Side-chain swaps in an antibody Fv against a phosphotyrosine protein phosphatase I domain-containing protein

Target sequence: MRNFLFVCSQNKLRSPTAEQIFADVEGIEVSSAGTNHDAENPLTDELVDWADTIFVMERAHRNKVQRHFRRSLNGKRIVCLEIPDDYDFMQPELVALLKARMARHLPVAPPVG

Starting Fv: VH: QVQLKQSDAELVKPGASVKISCKASGYTFTEYAIHWVKQKPEQGLDWIGYILLLNDDIKYNEKFKDKVTLTADKSSSTASMHLNSLTSEDSAVYFCKRHSPRGGYWGQGTTLTVSS VL: DILMTQSHKFMSTSVGDRVSITCKASQDIKNLLAWYQQKPGRSPKVLIYSATSRATGVPDRFTGSGSGTDFTLTISNVQSEDLTDYFCQQSLGGLLTFGVGTKLELK

Modelled complex:
Amino acid sequence: MRNFLFVCSQNKLRSPTAEQIFADVEGIEVSSAGTNHDAENPLTDELVDWADTIFVMERAHRNKVQRHFRRSLNGKRIVCLEIPDDYDFMQPELVALLKARMARHLPVAPPVG
Amino acid sequence: QVQLKQSDAELVKPGASVKISCKASGYTFTEYAIHWVKQKPEQGLDWIGYILLLNDDIKYNEKFKDKVTLTADKSSSTASMHLNSLTSEDSAVYFCKRHSPRGGYWGQGTTLTVSS
Amino acid sequence: DILMTQSHKFMSTSVGDRVSITCKASQDIKNLLAWYQQKPGRSPKVLIYSATSRATGVPDRFTGSGSGTDFTLTISNVQSEDLTDYFCQQSLGGLLTFGVGTKLELK
Repeated sequence: MRNFLFVCSQNKLRSPTAEQIFADVEGIEVSSAGTNHDAENPLTDELVDWADTIFVMERAHRNKVQRHFRRSLNGKRIVCLEIPDDYDFMQPELVALLKARMARHLPVAPPVG
Repeated sequence: QVQLKQSDAELVKPGASVKISCKASGYTFTEYAIHWVKQKPEQGLDWIGYILLLNDDIKYNEKFKDKVTLTADKSSSTASMHLNSLTSEDSAVYFCKRHSPRGGYWGQGTTLTVSS
Repeated sequence: DILMTQSHKFMSTSVGDRVSITCKASQDIKNLLAWYQQKPGRSPKVLIYSATSRATGVPDRFTGSGSGTDFTLTISNVQSEDLTDYFCQQSLGGLLTFGVGTKLELK
């Protein structure tokens, strides 16, 4: 079981989309947060501690997480998906892009006999 | 600069078919959907559908599925909407748009007049 | 399909007044609502996105409120250039539906 945390600025569009589309993937638990203090679910030290891998949408998000949560990060991996702030929640382009950029990070489903 | 430039106004007879085009520039055409919207004079907007080449995804509003066919050509960065069996109810301004939460980008509109 | 209902096709007001235009969704659309202004012969122009966020260059007399199913565009201190058409748009799942619009007219 691995804990994946998706992070954007406001936690309204990109990171909640990631949380929703990967919610039922076997082998992971998902959550999402925002780097801004007025975000829907602001990032906390507790969420950073909970995560095994943090997926940020832009390099600026990675910089903020590294700068403000340095202690809690303690060497945890941060992956930048390079997904711009151009998409609504569950927008088809965003869903397709998240699936593509996350494919190599997801558990491989066992073959069905 | 993202820009959507639509084809010129059309005057056509009932029963004919027409193609309205939308040429995109300023971004990677295949990575964003092109939506189509119908607006009759002094009326609201009706969403027709979208085409997204990134994953070959095409979606139609059920209301338009038998009237409209959406295509796109990567080499010319052009999305097209084909309307068949035209009637006066098809007379409208048609917009293409690239959707974004911040309003996105709209073409200038193409006026279609179906006249007997 | 998600239906967007604007309760008034027409609203009369005076310059300097405060007016509120409402939009109701047939199901929960979270905050995935935009308000557009459209002048005759022009493409729609976004005023409010994500239910409450003012688009760049939009005067602060335009405010959006609500979430879920009930949404309001409020125009404080109405100006003569504001006497035009307004409609809401939902964008859940990349499917767009629009309210029929409200025409704001001089009393």

The site runs from an acidic target loop, with D85, D86, Y87 and D88, into a helix presenting P92, E93, A96 and L97. In the starting model, CDR-H3 lies against the loop, CDR-H2 covers the helix, and VL touches target D88 and F89. Binder residues carry VH or VL, all others are the target's, and numbering is sequential along each chain.

Every structure here is a model, and every verdict on binding is a prediction drawn from it, with nothing measured. Each mutant is built on and compared with the template, the best design so far.

VH D57E ranks level with the template. Both acids only graze P92 from CDR-H2, so the extra methylene appears to have little to do.

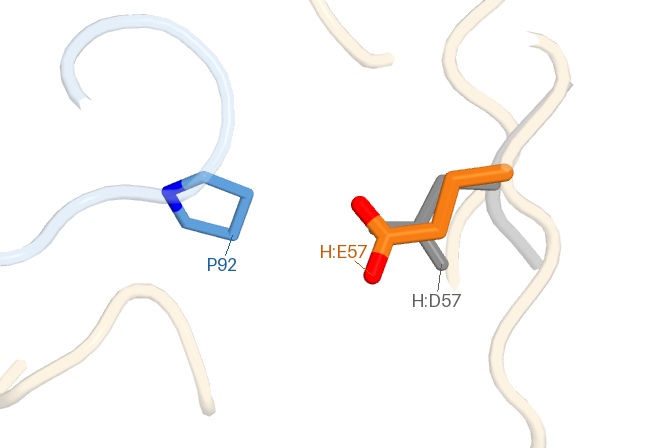
VH D57E beside target P92, with the old side chain gray, the new one orange and the target blue. These views use one predicted model apiece and draw its polar contacts as dashes; the description keeps to bonds found in a majority of the models.

VH D57M/VL G94I ranks far lower. Neither new side chain holds a steady contact, and VH Y32 loses its hydrogen bond to D86, although VL N31 picks up K12. CDR-L3 may need the small, flexible glycine, but the two swaps cannot be separated.

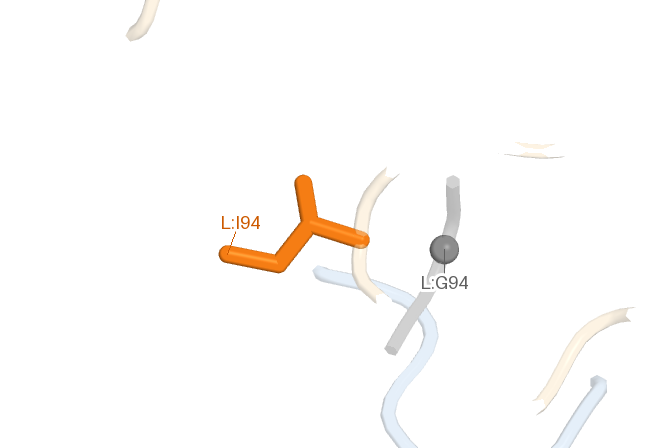
VL G94I, with the old binder laid onto the new pose and no target residue near enough to draw.

VH R102N/VL S50D leaves the ranking essentially unchanged. The asparagine gives up a salt bridge to D85, and the aspartate puts negative charge near D88. Both look unfavorable, so the contacts do not explain the tolerance.

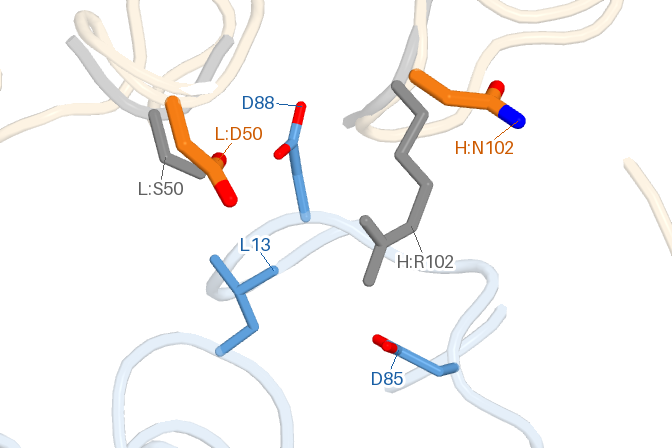
VH R102N/VL S50D with target L13, D85 and D88.

VL L32S performs much like the template. The CDR-L1 leucine rests against D88 and F89, which serine scarcely reaches, suggesting that this packing contributes little.

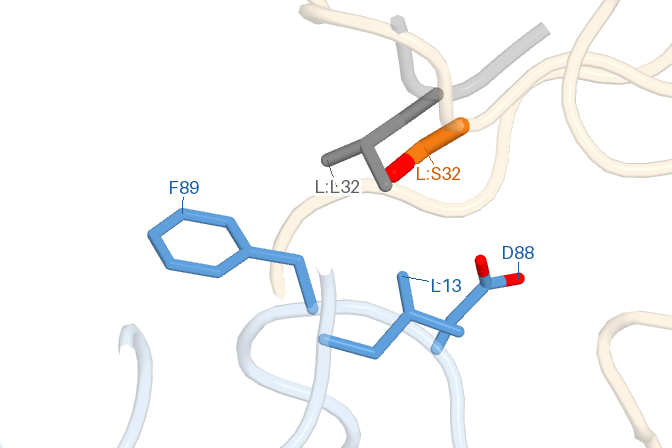
VL L32S with target L13, D88 and F89.

VH H99L/VL L32H underperforms in silico. Leucine keeps the backbone hydrogen bond to Q91 but cannot replace the histidine's bond to D88, while the new VL histidine packs only on F89. The pose shifts, bringing CDR-L2 onto K12 and breaking the VH R98 salt bridge to D86, the VH Y32 packing on Y87 and the VH L54 packing on A96. These scattered losses may be the real cost.

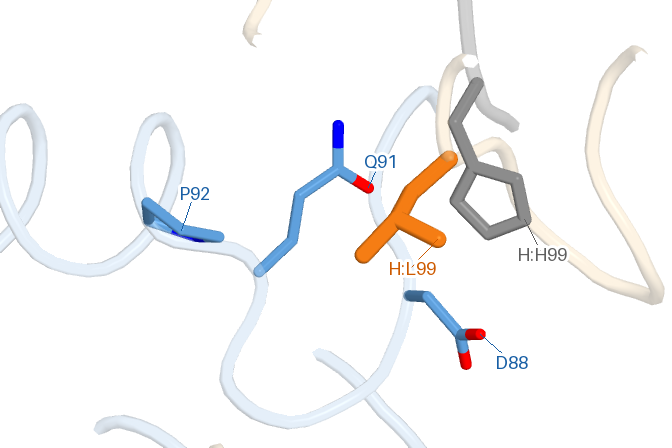
VH H99L with target D88, Q91 and P92.

With VH P101Y, the ranking holds steady. Tyrosine preserves the proline's contacts with L13, D86, Y87 and D88 and adds a hydrogen bond to D85, while VH S100 bonds to the D86 backbone. This CDR-H3 position seems to have room for a large side chain, though the added bonds bring no clear benefit.

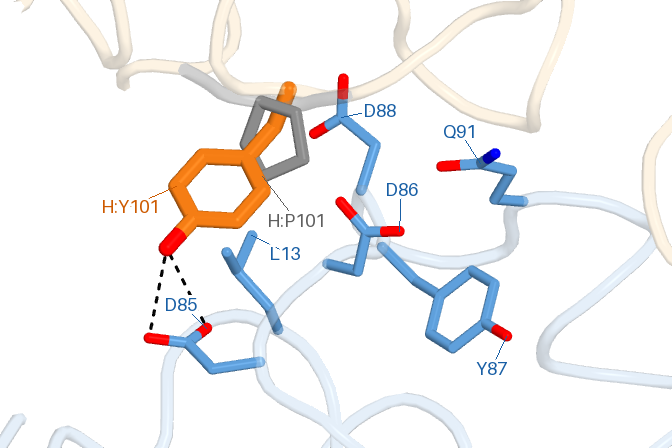
VH P101Y with target L13, D85, D86, Y87, D88 and Q91.

VH E31D/VL S91V also ties with the template. Either acid in CDR-H1 just brushes E93. In CDR-L3, valine trades the serine's hydrogen bond to D88 for simple packing, so that bond looks dispensable.

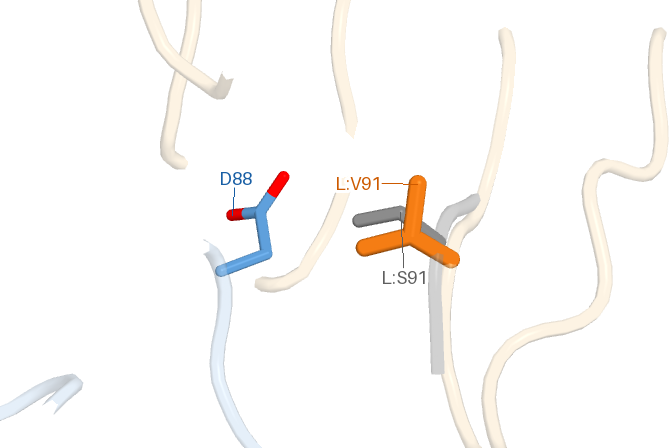
VL S91V with target D88.

VL S91R ranks lower. Arginine packs against D88 and forms a salt bridge, which on paper should help. Since serine and valine both fit, I suspect that its bulk, or the cost of burying charge, outweighs the pairing.

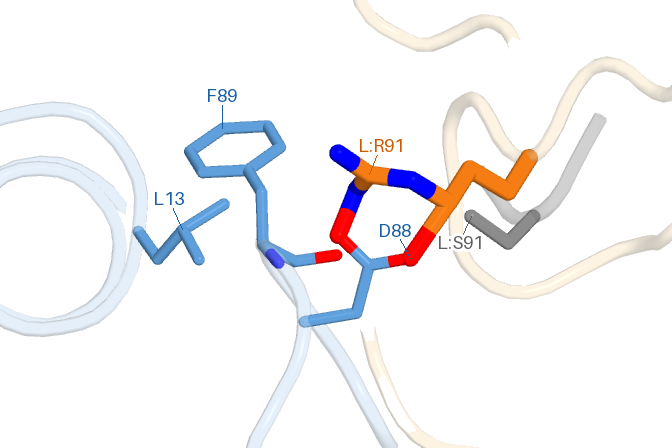
VL S91R with target L13, D88 and F89.

VH A33N/H99Q underperforms badly in silico, and the model cannot place the Fv with confidence. The original residues hydrogen-bond to E93, D88 and Q91, so disturbing both may unsettle the center of the site, but there are no reliable new contacts to interpret.

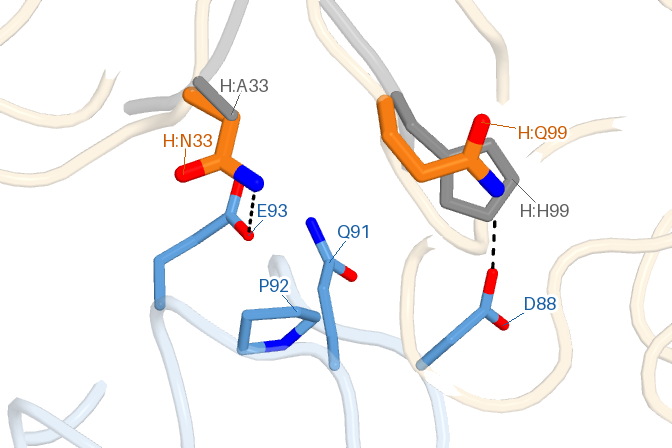
VH A33N/H99Q with target D88, Q91, P92 and E93.

VH L52I/L54V outperforms the template in silico and replaces it. Isoleucine keeps the packing on P92 and E93, while valine touches L97 as well as A96. VH E31 gains a salt bridge to target R101 and a backbone hydrogen bond to Y87, and VH Y32 packs on D86, though VL L92 lets go of F89. The two beta-branched side chains plausibly seat VH more snugly on the helix, but neither can take sole credit.

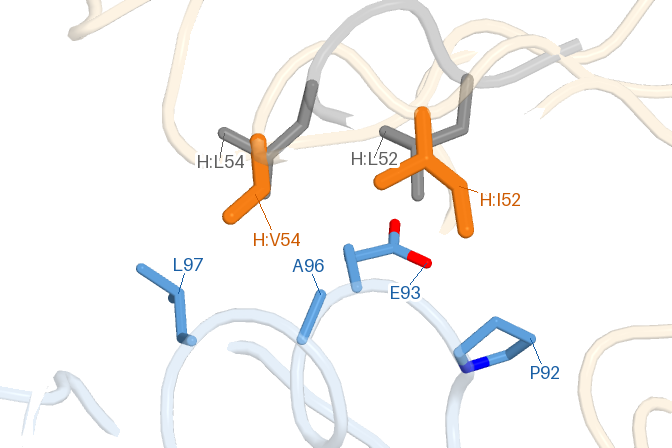
VH L52I/L54V with target P92, E93, A96 and L97.

VH P101L/VL G94E ranks far below this new template. Leucine gains a backbone hydrogen bond to D86 but loses L13 and D88. The glutamate settles on P92, which VH Y50 vacates, and VH H99 exchanges its bond to D88 for one to the D86 backbone. Thinner coverage of the loop could be responsible, as could another acid near an acidic surface.

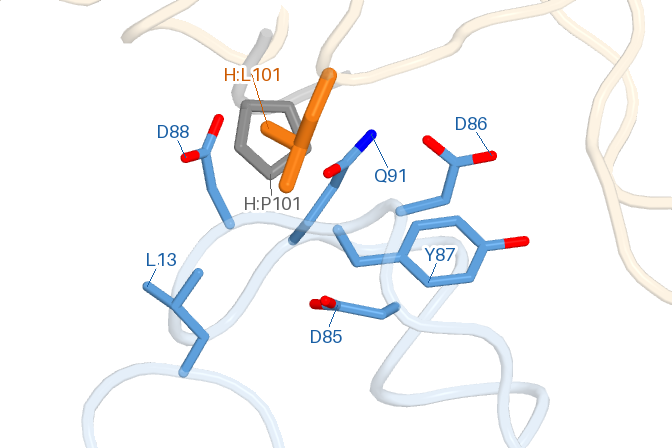
VH P101L with target L13, D85, D86, Y87, D88 and Q91.

VH I52H/VL K30F also ranks much lower. Histidine retains E93 but loses P92, VH V54 leaves A96, and VH E31 drops its bonds to Y87 and target R101. Neither residue at VL 30 makes steady contact, so suspicion falls on the flat, polar imidazole as a poor substitute for isoleucine.

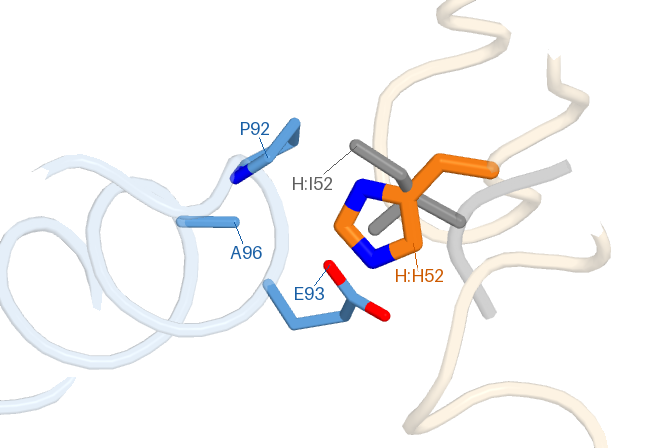
VH I52H with target P92, E93 and A96.

VH Y50G/VL G94L underperforms in silico. Removing the tyrosine ring takes away its packing on P92, and the leucine takes up that contact from the VL side. VH S100 gains a hydrogen bond to D86, while VH H99 loses its backbone bond to Q91. Leucine may be an inadequate stand-in for the ring, or unwelcome in place of glycine.

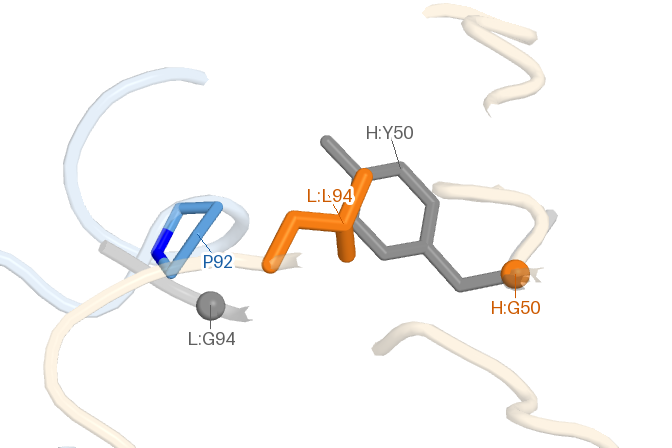
VH Y50G/VL G94L with target P92, the old binder laid onto the new pose.

For VH S100K/P101M, the ranking falls sharply. Lysine forms a salt bridge with D86, and methionine keeps the proline's packing while adding a main-chain bond to D86. Against that, VH H99 loses its bonds to D88 and Q91, and E93 switches from the VH A33 backbone to VH H35. Two long side chains may strain CDR-H3, but the contacts give no clear cause.

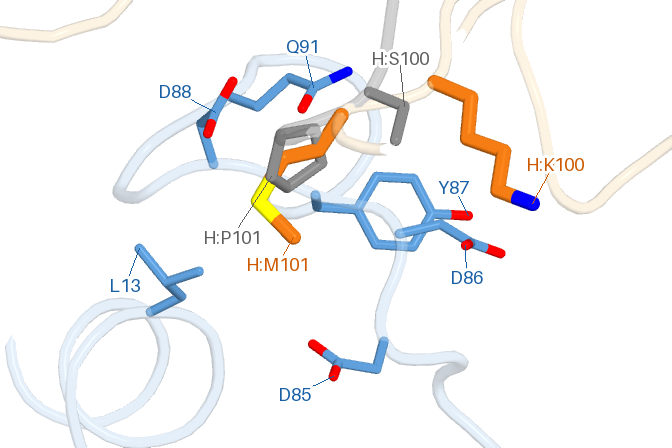
VH S100K/P101M with target L13, D85, D86, Y87, D88 and Q91.

VH P101R/VL G93N ranks higher and becomes the template. The arginine packs on L13, Y87 and D88, forms a salt bridge with D85, and hydrogen-bonds to the backbones of D85 and Y87. Its main chain, which unlike proline's has an amide hydrogen, bonds to that of D86. The asparagine merely skims P92, so the arginine is the likelier contributor, though it is not tested alone. The VH H99 and VH A33 bonds disappear here too, so their loss need not be decisive.

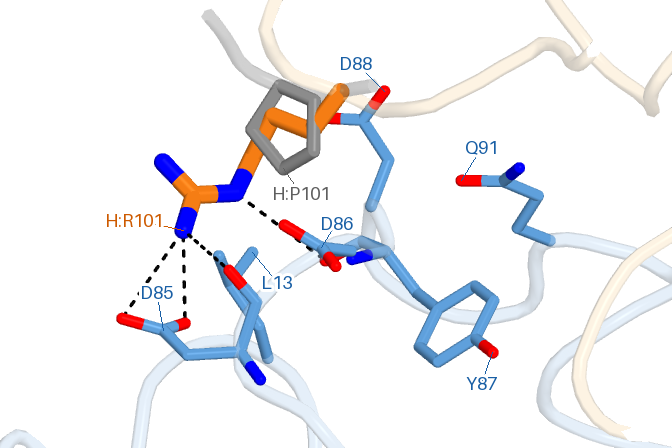
VH P101R with target L13, D85, D86, Y87, D88 and Q91.

VH H99P outperforms that template in silico and is carried forward. By now the histidine only grazes Q91 and E93, as does the proline. The gains are next door, where VH R98 forms a salt bridge to D86 and both VH S100 and the VH R101 backbone hydrogen-bond to it. Although the VH H35 bond to E93 is lost, proline probably helps by holding CDR-H3 in a shape that surrounds D86.

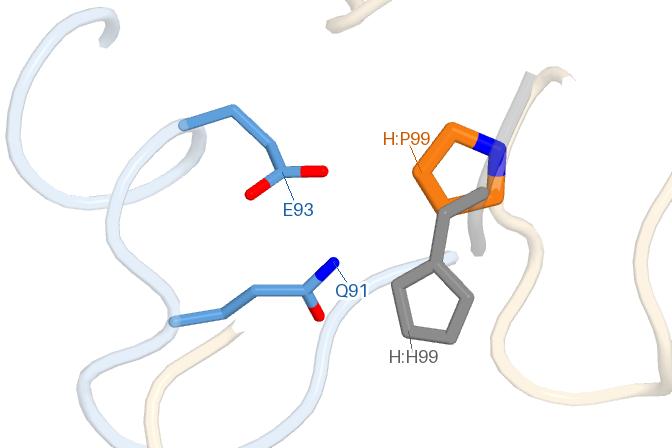
VH H99P with target Q91 and E93.

VH V54E/P99K ranks far lower. Glutamate touches A96 and A100 but abandons L97, lysine forms a salt bridge with D88, and VH E31 loses its packing on P84 and target R101. Charge on the nonpolar helix face and loss of the proline's restraint are both plausible penalties.

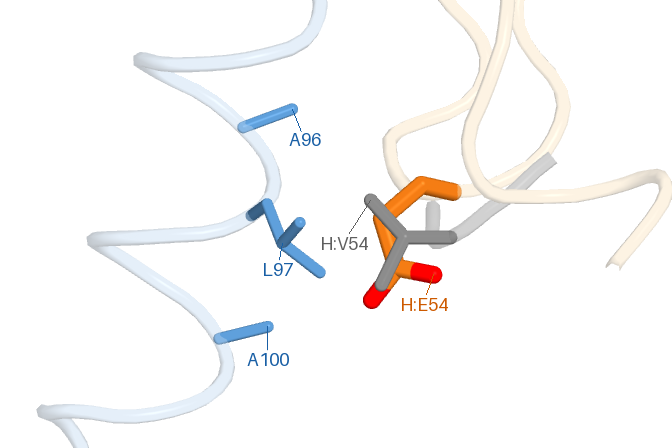
VH V54E with target A96, L97 and A100.

VH I52T underperforms by a wide margin in silico. Threonine loses P92 and only brushes E93 and A96, and VH E31 no longer packs on target R101. It shares isoleucine's branching but is smaller and polar, so this position appears to need hydrophobic bulk.

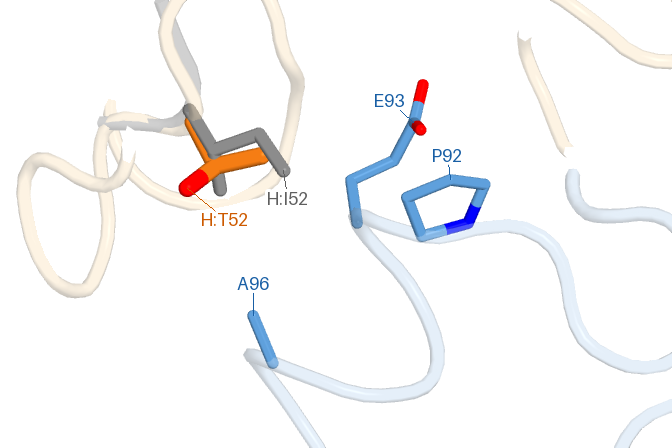
VH I52T with target P92, E93 and A96.

The best design overall carries VH L52I/L54V/H99P/P101R and VL G93N. It ranks far higher than the start, with a confidently predicted interface.

Final Fv: VH: QVQLKQSDAELVKPGASVKISCKASGYTFTEYAIHWVKQKPEQGLDWIGYIILVNDDIKYNEKFKDKVTLTADKSSSTASMHLNSLTSEDSAVYFCKRPSRRGGYWGQGTTLTVSS VL: DILMTQSHKFMSTSVGDRVSITCKASQDIKNLLAWYQQKPGRSPKVLIYSATSRATGVPDRFTGSGSGTDFTLTISNVQSEDLTDYFCQQSLNGLLTFGVGTKLELK

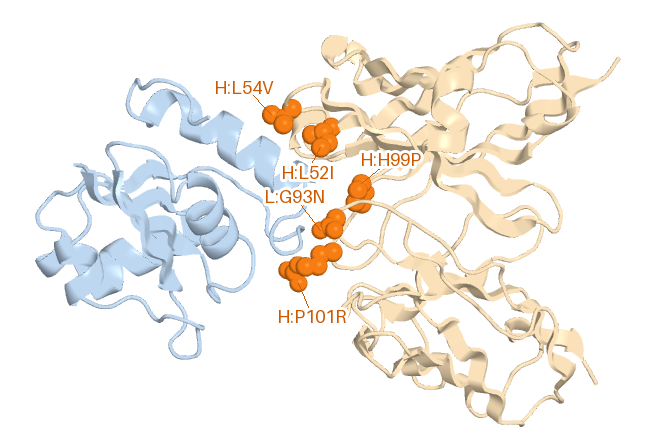
The whole final complex, with the target pale blue, the binder pale orange and side chains that differ from the start as orange spheres.

The predictions favor a binder that grips this target mainly through VH, in two places. On the helix they favor aliphatic side chains, with isoleucine at VH 52 against P92 and E93 and valine at VH 54 against A96 and L97. On the acidic loop they favor arginine at VH 101, pairing with D85 and bonding to the backbone, and proline at VH 99. VH Y32, R98 and S100 converge on D86, while VH E31 pairs with target R101.

The models argue against polar residues at VH 52 and arginine at VL 91. Less certainly, because these swaps come only in pairs, they discourage charge at VH 54 and replacing VH Y50 or VL G94. Positive charge alone is not enough: several mutants add a salt bridge to the acidic loop and still rank lower, so the charge apparently has to sit where the side chain also fits.